Client: What surface does this antibody Fv cover on its target, a YqcC-like domain-containing protein from Oceanospirillales?

The target sequence is: MVYRENIASYEQVELALQSLQQEMHRSGHWSELGISVEALASEQPFCLDAMNFSQWLQFVFIPNMQALIDAKQILPSLTKGQGIEPMASEFYKNTTADQAVITVIRQLDDLLQD

The starting VH and VL are: VH: QVQLQESGPGLVKPSETLSLTCTVSGFFLLFYAGHWVRQAPGKGLEWLGVIKFGGPPSYNTPFTSRLTISVDTSKNQFSLKLSSVTAADTAVYYCARFDNKTLFHWGQGTLVTVSS VL: EIVLTQSPDFQSVTPKEKVTITCRASQSVDDYLHWYQQKPDQSPKLLIKHATTLESGIPSRFSGSGSGTDFTLTINSLEAEDAATYYCQQTKSKPRTFGQGTKLEIK

Here is the predicted structure of the unmutated complex.
């Protein structure tokens, strides 16, 4: 089921995912290596026992969000302050070059807010 | 206030499909895996399987042909379907959240009886 | 599949006594062994995580020890409220498995 508000939100979320990928490339957080099937099977939040946060964005979050958009499925609903941005702020806290990544993630959290 | 709550029919006929839903609050299934565990009357705990956003479910070996676990991150719900049930599937069914390598947050459980 | 075997299956115990429950794994689970308490008609409650770490809010009379394949849950001075069934669980590998349980009753 697709609501009209979700259709408009799809375009905004898709653009934000593209920006995230671009900023991850620019800041050196986009890996040229793949990820194992075992790592993708992690049950920890953000797959913390099997990959770092950048790898989670690259191999789990971005592709699965895009798949929801492509299939016109209802996107996840989040509460402000309980989304992705807190983990991003913790992981990227020591570099100014990473602030653009955090900014896009904050935008994604806002777009997914119910 | 992390909460999990199982819901679904308490009585299922043999050979039919047992279907349960776990509704969660206080956390998001976008980030956390959801687990199903059951306990037959007077018996021990049996892990059934797990689902997380973006990944395929993983099932305990005896159930791989009969069990389907799914997640809906827009409703913050995950579900269990167990096909071709028999009296041996009579149990209390629990949903739980995986946290720090343990099943720390459990639902209250729901009894499902399979009449033979 | 990793099989967990608890001992004993059942024990009747006097209050204030020390109780020891063991869990043996069929292969190493490192420290990915956890202990749960379950009272009648209740969901399981986590007592000990990662073999030895006492969960917040659990009385200090509970303790866990061991690693690899041999693990022990100890209740140093049994209280009446500790009458329950205790389970060990491993999370080293899938499928996640539980021991068969140990039922404690108060004399």
């Amino acid at each position: 089921m697709v609501y009209r508000e979700n259709i408009a939100s799809y375009e905004q979320v898709e653009l934000a995912l593209q920006s995230l990928q671009q900023e991850m490339h620019r800041s050196g957080h986009w890996s040229e290596l793949g990820i194992s099937v075992e790592a993708l099977a992690s049950e920890q939040p953000f797959c913390l026992d099997a990959m770092n946060f950048s790898q989670w964005l690259q191999f789990v979050f971005i592709p699965n969000m895009q798949a929801l958009i492509d299939a016109k499925q209802i996107l996840p609903s989040l509460t402000k302050g309980q989304g992705i941005e807190p983990m991003a702020s913790e992981f990227y806290k020591n570099t100014t070059a990473d602030q653009a990544v955090i900014t896009v993630i904050r935008q994604l959290d806002d777009l997914l807010q119910d | 206030q992390v909460q999990l709550q199982e819901s679904g029919p308490g009585l299922v006929k043999p050979s039919e499909t047992l279907s349960l839903t776990c509704t969660v609050s206080g956390f998001f299934l976008l980030f956390y895996a959801g687990h199903w565990v059951r306990q037959a009357p007077g018996k021990g705990l049996e892990w059934l399987g797990v689902i997380k956003f973006g990944g395929p479910p993983s099932y305990n070996t005896p159930f791989t042909s009969r069990l389907t676990i799914s997640v809906d991150t827009s409703k913050n719900q995950f579900s269990l379907k167990l096909s071709s049930v028999t009296a041996a599937d009579t149990a209390v069914y629990y949903c739980a959240r995986f946290d720090n390598k343990t099943l720390f947050h459990w639902g209250q459980g729901t009894l499902v009886t399979v009449s033979s | 599949e990793i099989v967990l075997t608890q001992s004993p299956d059942f024990q009747s115990v006097t209050p204030k006594e020390k109780v020891t429950i063991t869990c043996r794994a069929s292969q190493s689970v490192d420290d990915y062994l956890h202990w749960y308490q379950q009272k009648p008609d209740q969901s399981p409650k986590l007592l000990i995580k990662h073999a030895t770490t006492l969960e917040s809010g659990i009385p200090s009379r509970f303790s866990g020890s061991g690693s690899g394949t041999d693990f022990t849950l100890t209740i140093n001075s049994l209280e009446a409220e500790d009458a329950a069934t205790y389970y060990c669980q491993q999370t080293k590998s899938k499928p996640r498995t539980f021991g068969q349980g140990t039922k404690l009753e108060i004399k």

Consultant: It covers a stretch of helix and loop bearing acidic side chains, a set of hydrophobic residues, and a second loop further along the chain. All structures and binding outcomes here are computed, with no experimental measurement behind them. Binder residues carry H: for the heavy chain or L: for the light, and target residues have no prefix. Numbering runs sequentially along each chain.

Client: In round one, is binding to the target enhanced by H:F28W?

Consultant: No, predicted binding is greatly diminished. H:F28, in CDR-H1, rests against L78, T79 and Q82, whereas the tryptophan variant cannot be placed reliably on the target. The double ring may be too bulky beside that loop. The start remains the incumbent, meaning the best design so far, on which each mutation is made.

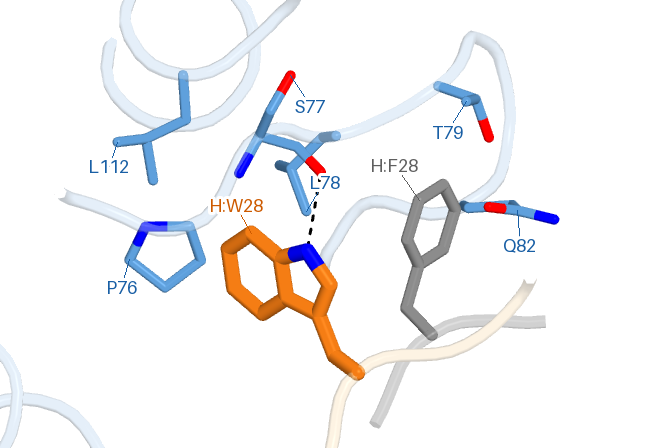
H:F28W near L78, T79 and Q82, with the old side chain gray, the new one orange and target residues blue. In every panel, a dashed line is a polar contact in that particular model; only those that persist from model to model count as bonds in the text.

Client: Where does H:H35F stand relative to the incumbent?

Consultant: Far behind in predicted binding. This CDR-H1 histidine only grazes E43, yet with phenylalanine no dependable complex emerges. A larger ring with no hydrogen-bonding groups is probably a poor neighbour for a carboxylate.

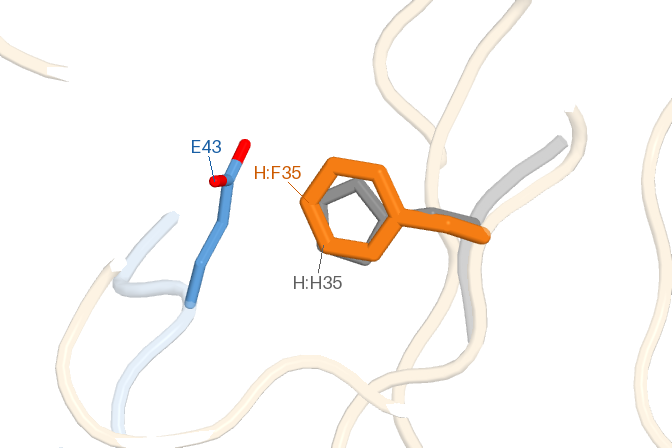
H:H35F beside the target's E43.

Client: Is H:F31E an improvement or a regression?

Consultant: A large predicted regression. H:F31 in CDR-H1 nestles among F46, W56, L78, G83 and I84, and the glutamate variant has no clear binding position. That patch is mostly hydrophobic, so a carboxylate would presumably give up its water and get little in return.

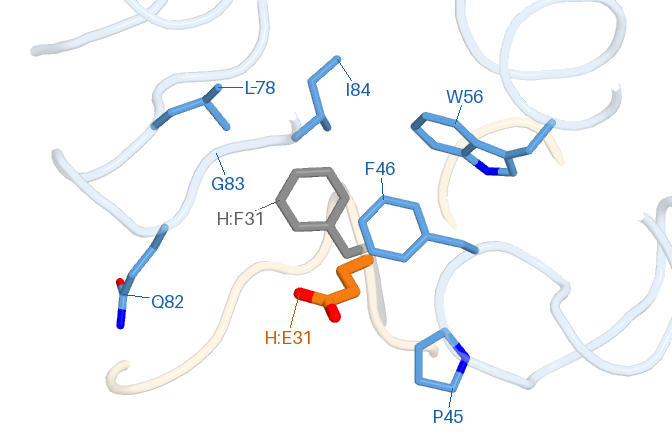
H:F31E among F46, W56, L78, G83 and I84.

Client: Is binding enhanced by H:K101Y?

Consultant: Yes, it is predicted to be enhanced. The CDR-H3 lysine lies against D49 and forms a salt bridge with it. Tyrosine keeps touching D49, replaces the bridge with a hydrogen bond, and also leans on Q44, to which its backbone hydrogen-bonds. This broader fit seems to outweigh the lost charge pair. H:K101Y is carried forward in the new incumbent.

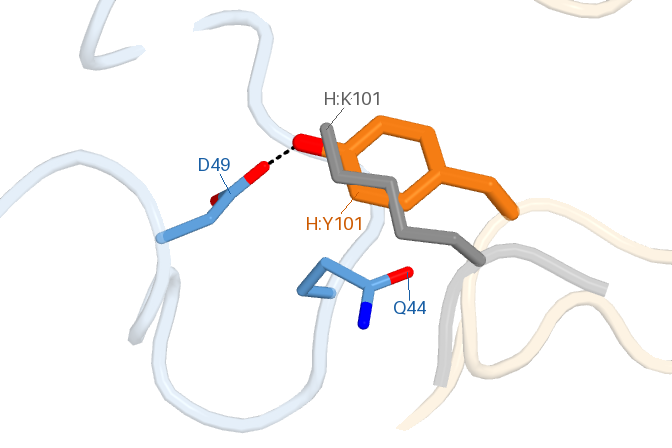
H:K101Y with the target's Q44 and D49.

Client: Where does L:K94N stand against that new incumbent?

Consultant: Behind it, as modelled. The CDR-L3 lysine hydrogen-bonds to the backbone of A41 and lies along E43 in a salt bridge. Asparagine makes no lasting contact with the target, probably because it lacks both the reach and the positive charge.

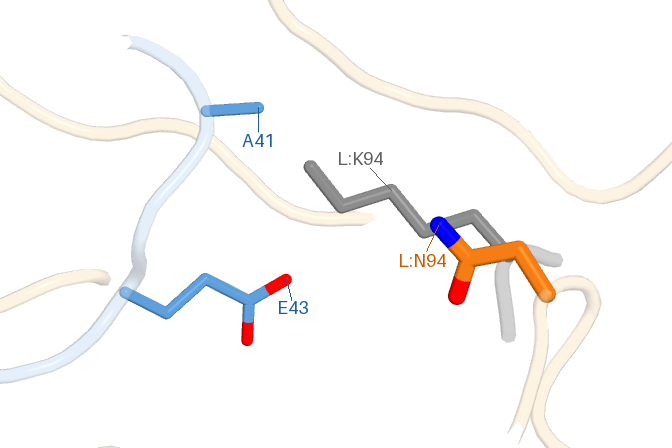
L:K94N with the target's A41 and E43.

Client: In terms of binding, is H:N100L an improvement or a regression?

Consultant: A steep regression in the predictions. H:N100 in CDR-H3 hydrogen-bonds to Q44 through its own backbone, and the leucine variant yields no trustworthy arrangement. Leucine has the same backbone groups, so the contact alone doesn't explain this. Asparagine may help shape the loop.

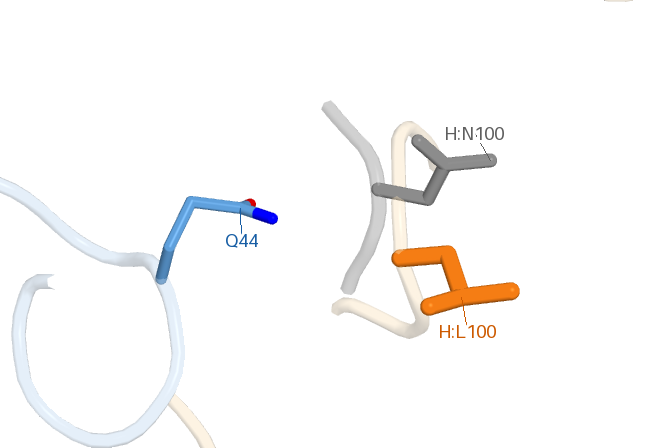
H:N100L near Q44, with the variant laid onto the earlier design's pose.

Client: Does L:R96L enhance binding?

Consultant: No, computed binding is sharply diminished. The CDR-L3 arginine forms a salt bridge with E43, and with leucine the binder's placement becomes uncertain. A short hydrocarbon side chain cannot pair with that acid, which suggests that positive charge matters here.

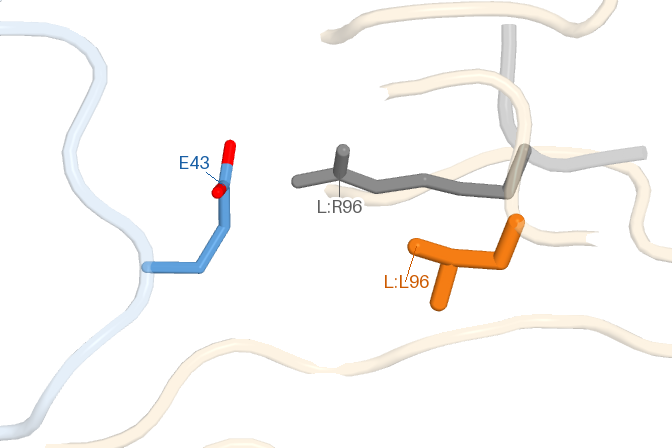
L:R96L beside the target's E43.

Client: Where does H:F98W rank against the incumbent?

Consultant: A long way behind, by prediction. H:F98 in CDR-H3 presses against E43, while the tryptophan variant finds no convincing fit. Both side chains are aromatic, so size or shape is the likelier problem in the crowded space around E43.

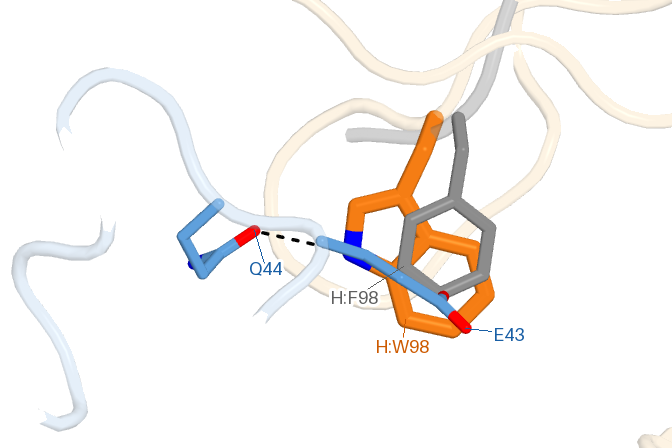
H:F98W with the target's E43 and Q44.

Client: Is H:G54I a step forward or back?

Consultant: A big step back in modelled binding. The CDR-H2 glycine just brushes N64, and isoleucine leaves the complex poorly defined. A branched side chain might collide with the target helix, or forbid a backbone turn that glycine allows.

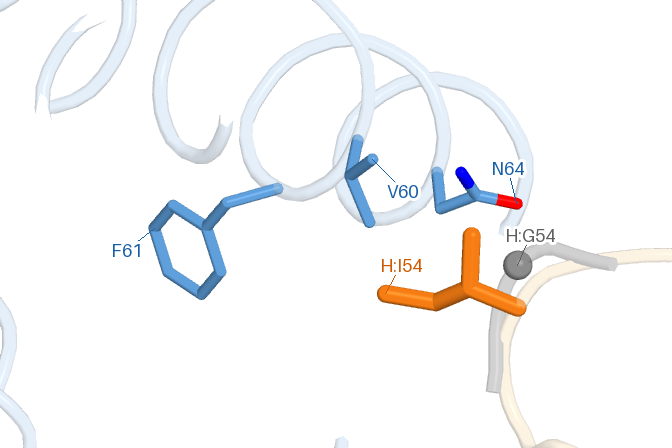
H:G54I near V60, F61 and N64.

Client: Is binding enhanced by H:K52E?

Consultant: No, it is expected to be severely diminished. In the incumbent, this CDR-H2 lysine hydrogen-bonds to the backbones of L40 and S42 and rests on A41 and S42. The glutamate variant has no reliable placement. Glutamate cannot donate hydrogen bonds to backbone carbonyls, and nearby E43 may repel it.

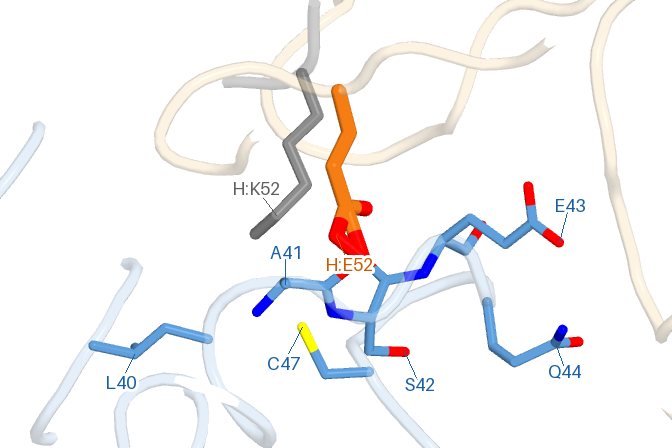
H:K52E alongside L40, A41, S42, E43 and Q44.

Client: Where does H:F28Y stand relative to the incumbent?

Consultant: About level in predicted binding. Tyrosine keeps phenylalanine's contacts with L78, T79 and Q82 and adds hydrogen bonding to T79, including its backbone. Those bonds may only repay the cost of displacing water. The incumbent keeps H:F28.

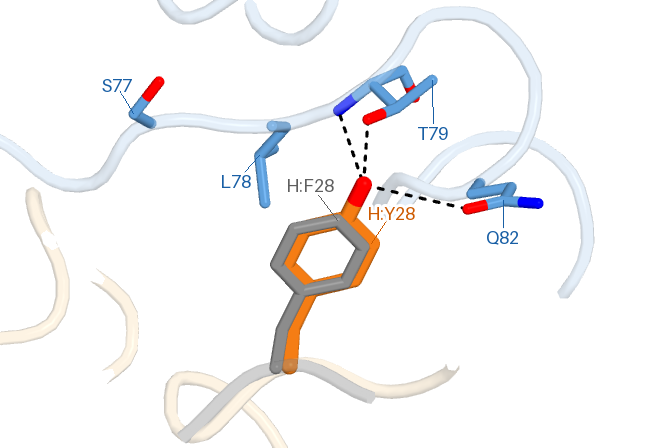
H:F28Y near L78, T79 and Q82.

Client: Is H:A33R an improvement or a regression?

Consultant: A major computed regression. The small CDR-H1 alanine sits against E43, and with arginine no credible binding geometry appears. An opposite charge looks attractive beside a glutamate, but a space that suits a methyl group probably cannot hold so long a side chain.

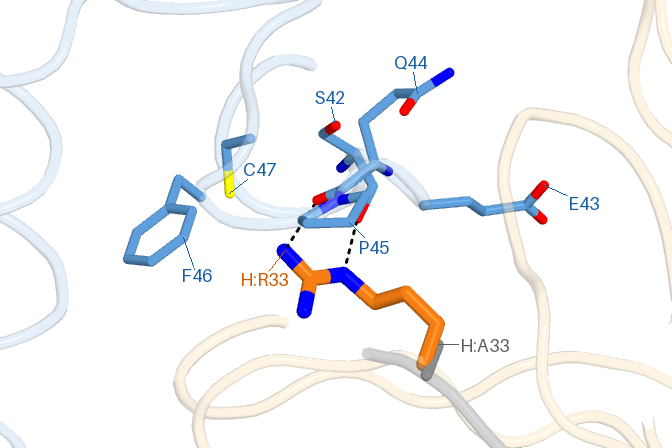
H:A33R near S42, E43, Q44, P45 and F46.

Client: Does H:G55Q enhance binding to the target?

Consultant: Yes, predicted binding is enhanced. This CDR-H2 glycine has no stable contact, whereas glutamine hydrogen-bonds to the backbones of L40 and S42 and lies against A41. Its neighbours adjust: H:K52 gives up L40 and A41 to touch E43 and bond to the Q44 backbone, H:F53 gains contact with L68, and H:A33 leaves E43. The amide, both donor and acceptor, seems well suited to exposed backbone. H:G55Q joins H:K101Y in the incumbent.

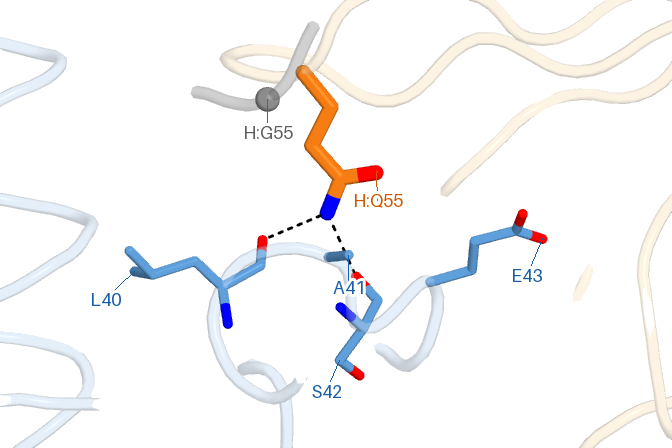
H:G55Q alongside L40, A41, S42 and E43.

Client: Where does H:V50M stand against this incumbent?

Consultant: Behind it in the predictions. Valine and methionine both touch E43 from this CDR-H2 position, so the contacts don't account for the difference. The compact, less flexible valine may simply fit better.

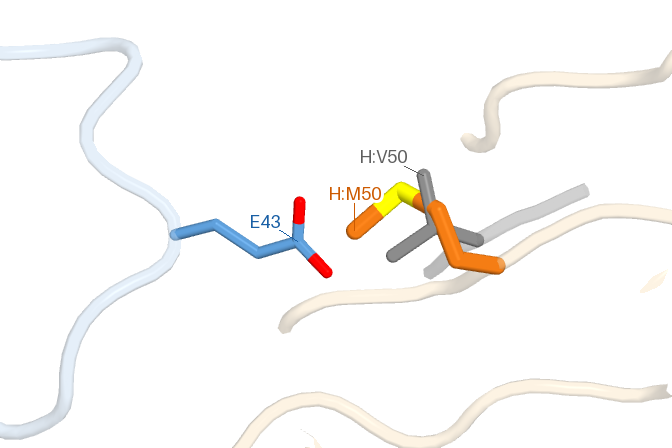
H:V50M beside the target's E43.

Client: For binding, is H:D99N an improvement or a regression?

Consultant: A large regression, as computed. H:D99 in CDR-H3 lies against P45, and the asparagine variant settles into no well-defined complex. The two side chains are nearly the same size, so that contact offers little explanation. The charge may help organise the binder's own loops.

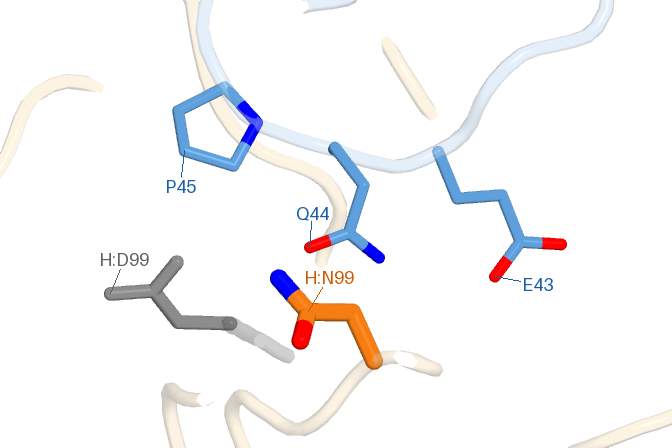
H:D99N near E43, Q44 and P45, with the variant laid onto the earlier design's pose.

Client: Is binding enhanced by H:F28S?

Consultant: Yes, it is predicted to be greatly enhanced. Where phenylalanine rests on L78, T79 and Q82, serine only skims L78 and Q82. H:L30 also loses its contact with L78, and H:H35 loses a hydrogen bond it makes to E43 in the incumbent. Lost contacts don't explain a gain. With tryptophan far behind and tyrosine level, one inference is that a ring here hinders the seating of CDR-H1 and a small polar residue eases it. H:F28S is carried forward.

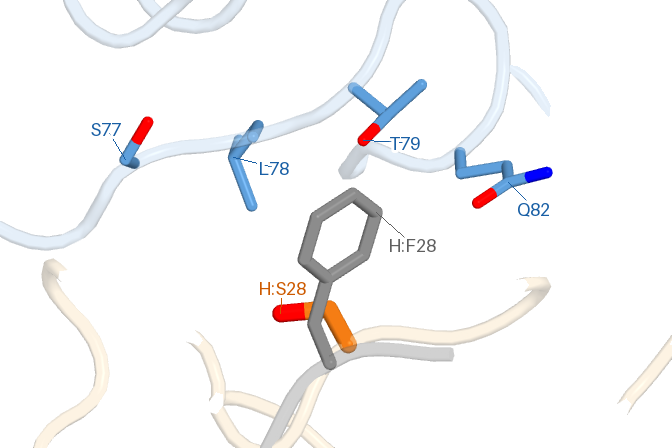
H:F28S near S77, L78, T79 and Q82.

Client: Where does H:Y32V stand relative to the incumbent?

Consultant: Far behind in modelled binding. Both residues touch P45 from CDR-H1, but the surroundings shift. H:L30 gains F61, H:A33 regains E43, and H:H35 hydrogen-bonds to E43 again. Meanwhile H:K52 loses E43 and its bond to the Q44 backbone, and H:Q55 no longer rests on A41. Aromatic rings stack well on proline, so valine may be a poorer partner that also unsettles CDR-H2.

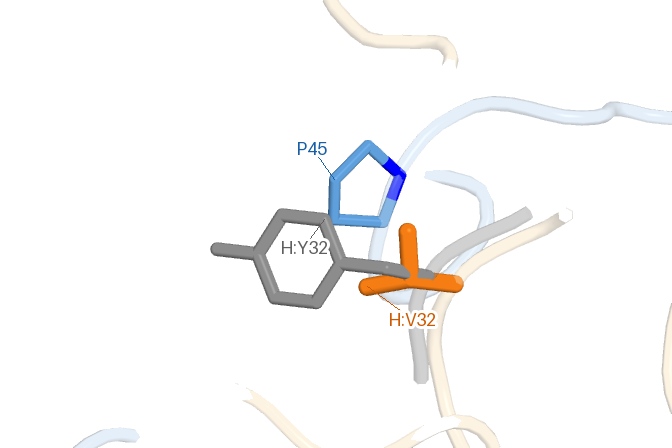
H:Y32V beside the target's P45.

Client: Which design ranks highest overall?

Consultant: The one carrying H:K101Y, H:G55Q and H:F28S. Its predicted binding is far better than the start's, and its interface is modelled with confidence.

Its sequence is: VH: QVQLQESGPGLVKPSETLSLTCTVSGFSLLFYAGHWVRQAPGKGLEWLGVIKFGQPPSYNTPFTSRLTISVDTSKNQFSLKLSSVTAADTAVYYCARFDNYTLFHWGQGTLVTVSS VL: EIVLTQSPDFQSVTPKEKVTITCRASQSVDDYLHWYQQKPDQSPKLLIKHATTLESGIPSRFSGSGSGTDFTLTINSLEAEDAATYYCQQTKSKPRTFGQGTKLEIK

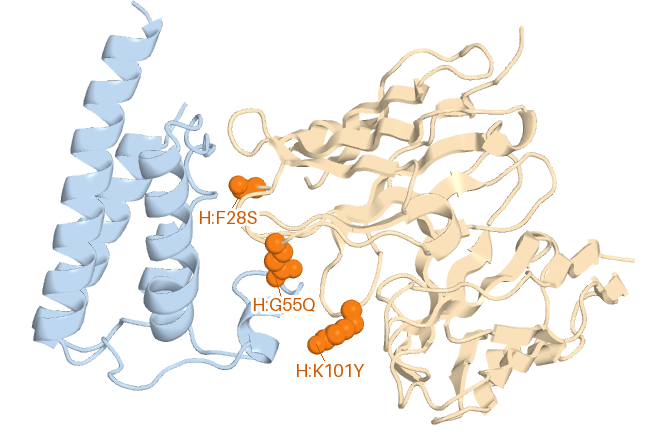
The whole final complex, with the target pale blue, the binder pale orange and the side chains that differ from the start as orange spheres.

Client: What does this target want from a binder?

Consultant: The predictions favor a close fit along L40 to D49, centred on E43. That glutamate prefers long, positive partners at L:K94 and L:R96, with compact H:V50 and the single ring of H:F98 against it. The target backbone nearby suits hydrogen-bond donors at H:K52 and H:Q55. P45 is met by aromatic H:Y32 and by H:D99, while H:Y101 spans Q44 and D49 and the backbone of H:N100 bonds to Q44.

Elsewhere they favor a hydrophobic ring at H:F31, against F46, W56, G83 and I84, and a small serine at H:S28. H:F53 covers N64 and L68, H:L30 and framework H:T73 touch P76, and H:S74 touches I74, though no mutation tests those positions.

They disfavor acids at H:F31 or H:K52, loss of the positive charges around E43, and added bulk at H:A33, H:H35, H:V50, H:G54 or H:F98. They also favor leaving H:Y32, H:D99 and H:N100 intact. Contact alone is a poor guide to predicted binding here: H:G54 scarcely meets the target yet does not tolerate isoleucine, and H:S28 ranks far above a ring that touches more of it.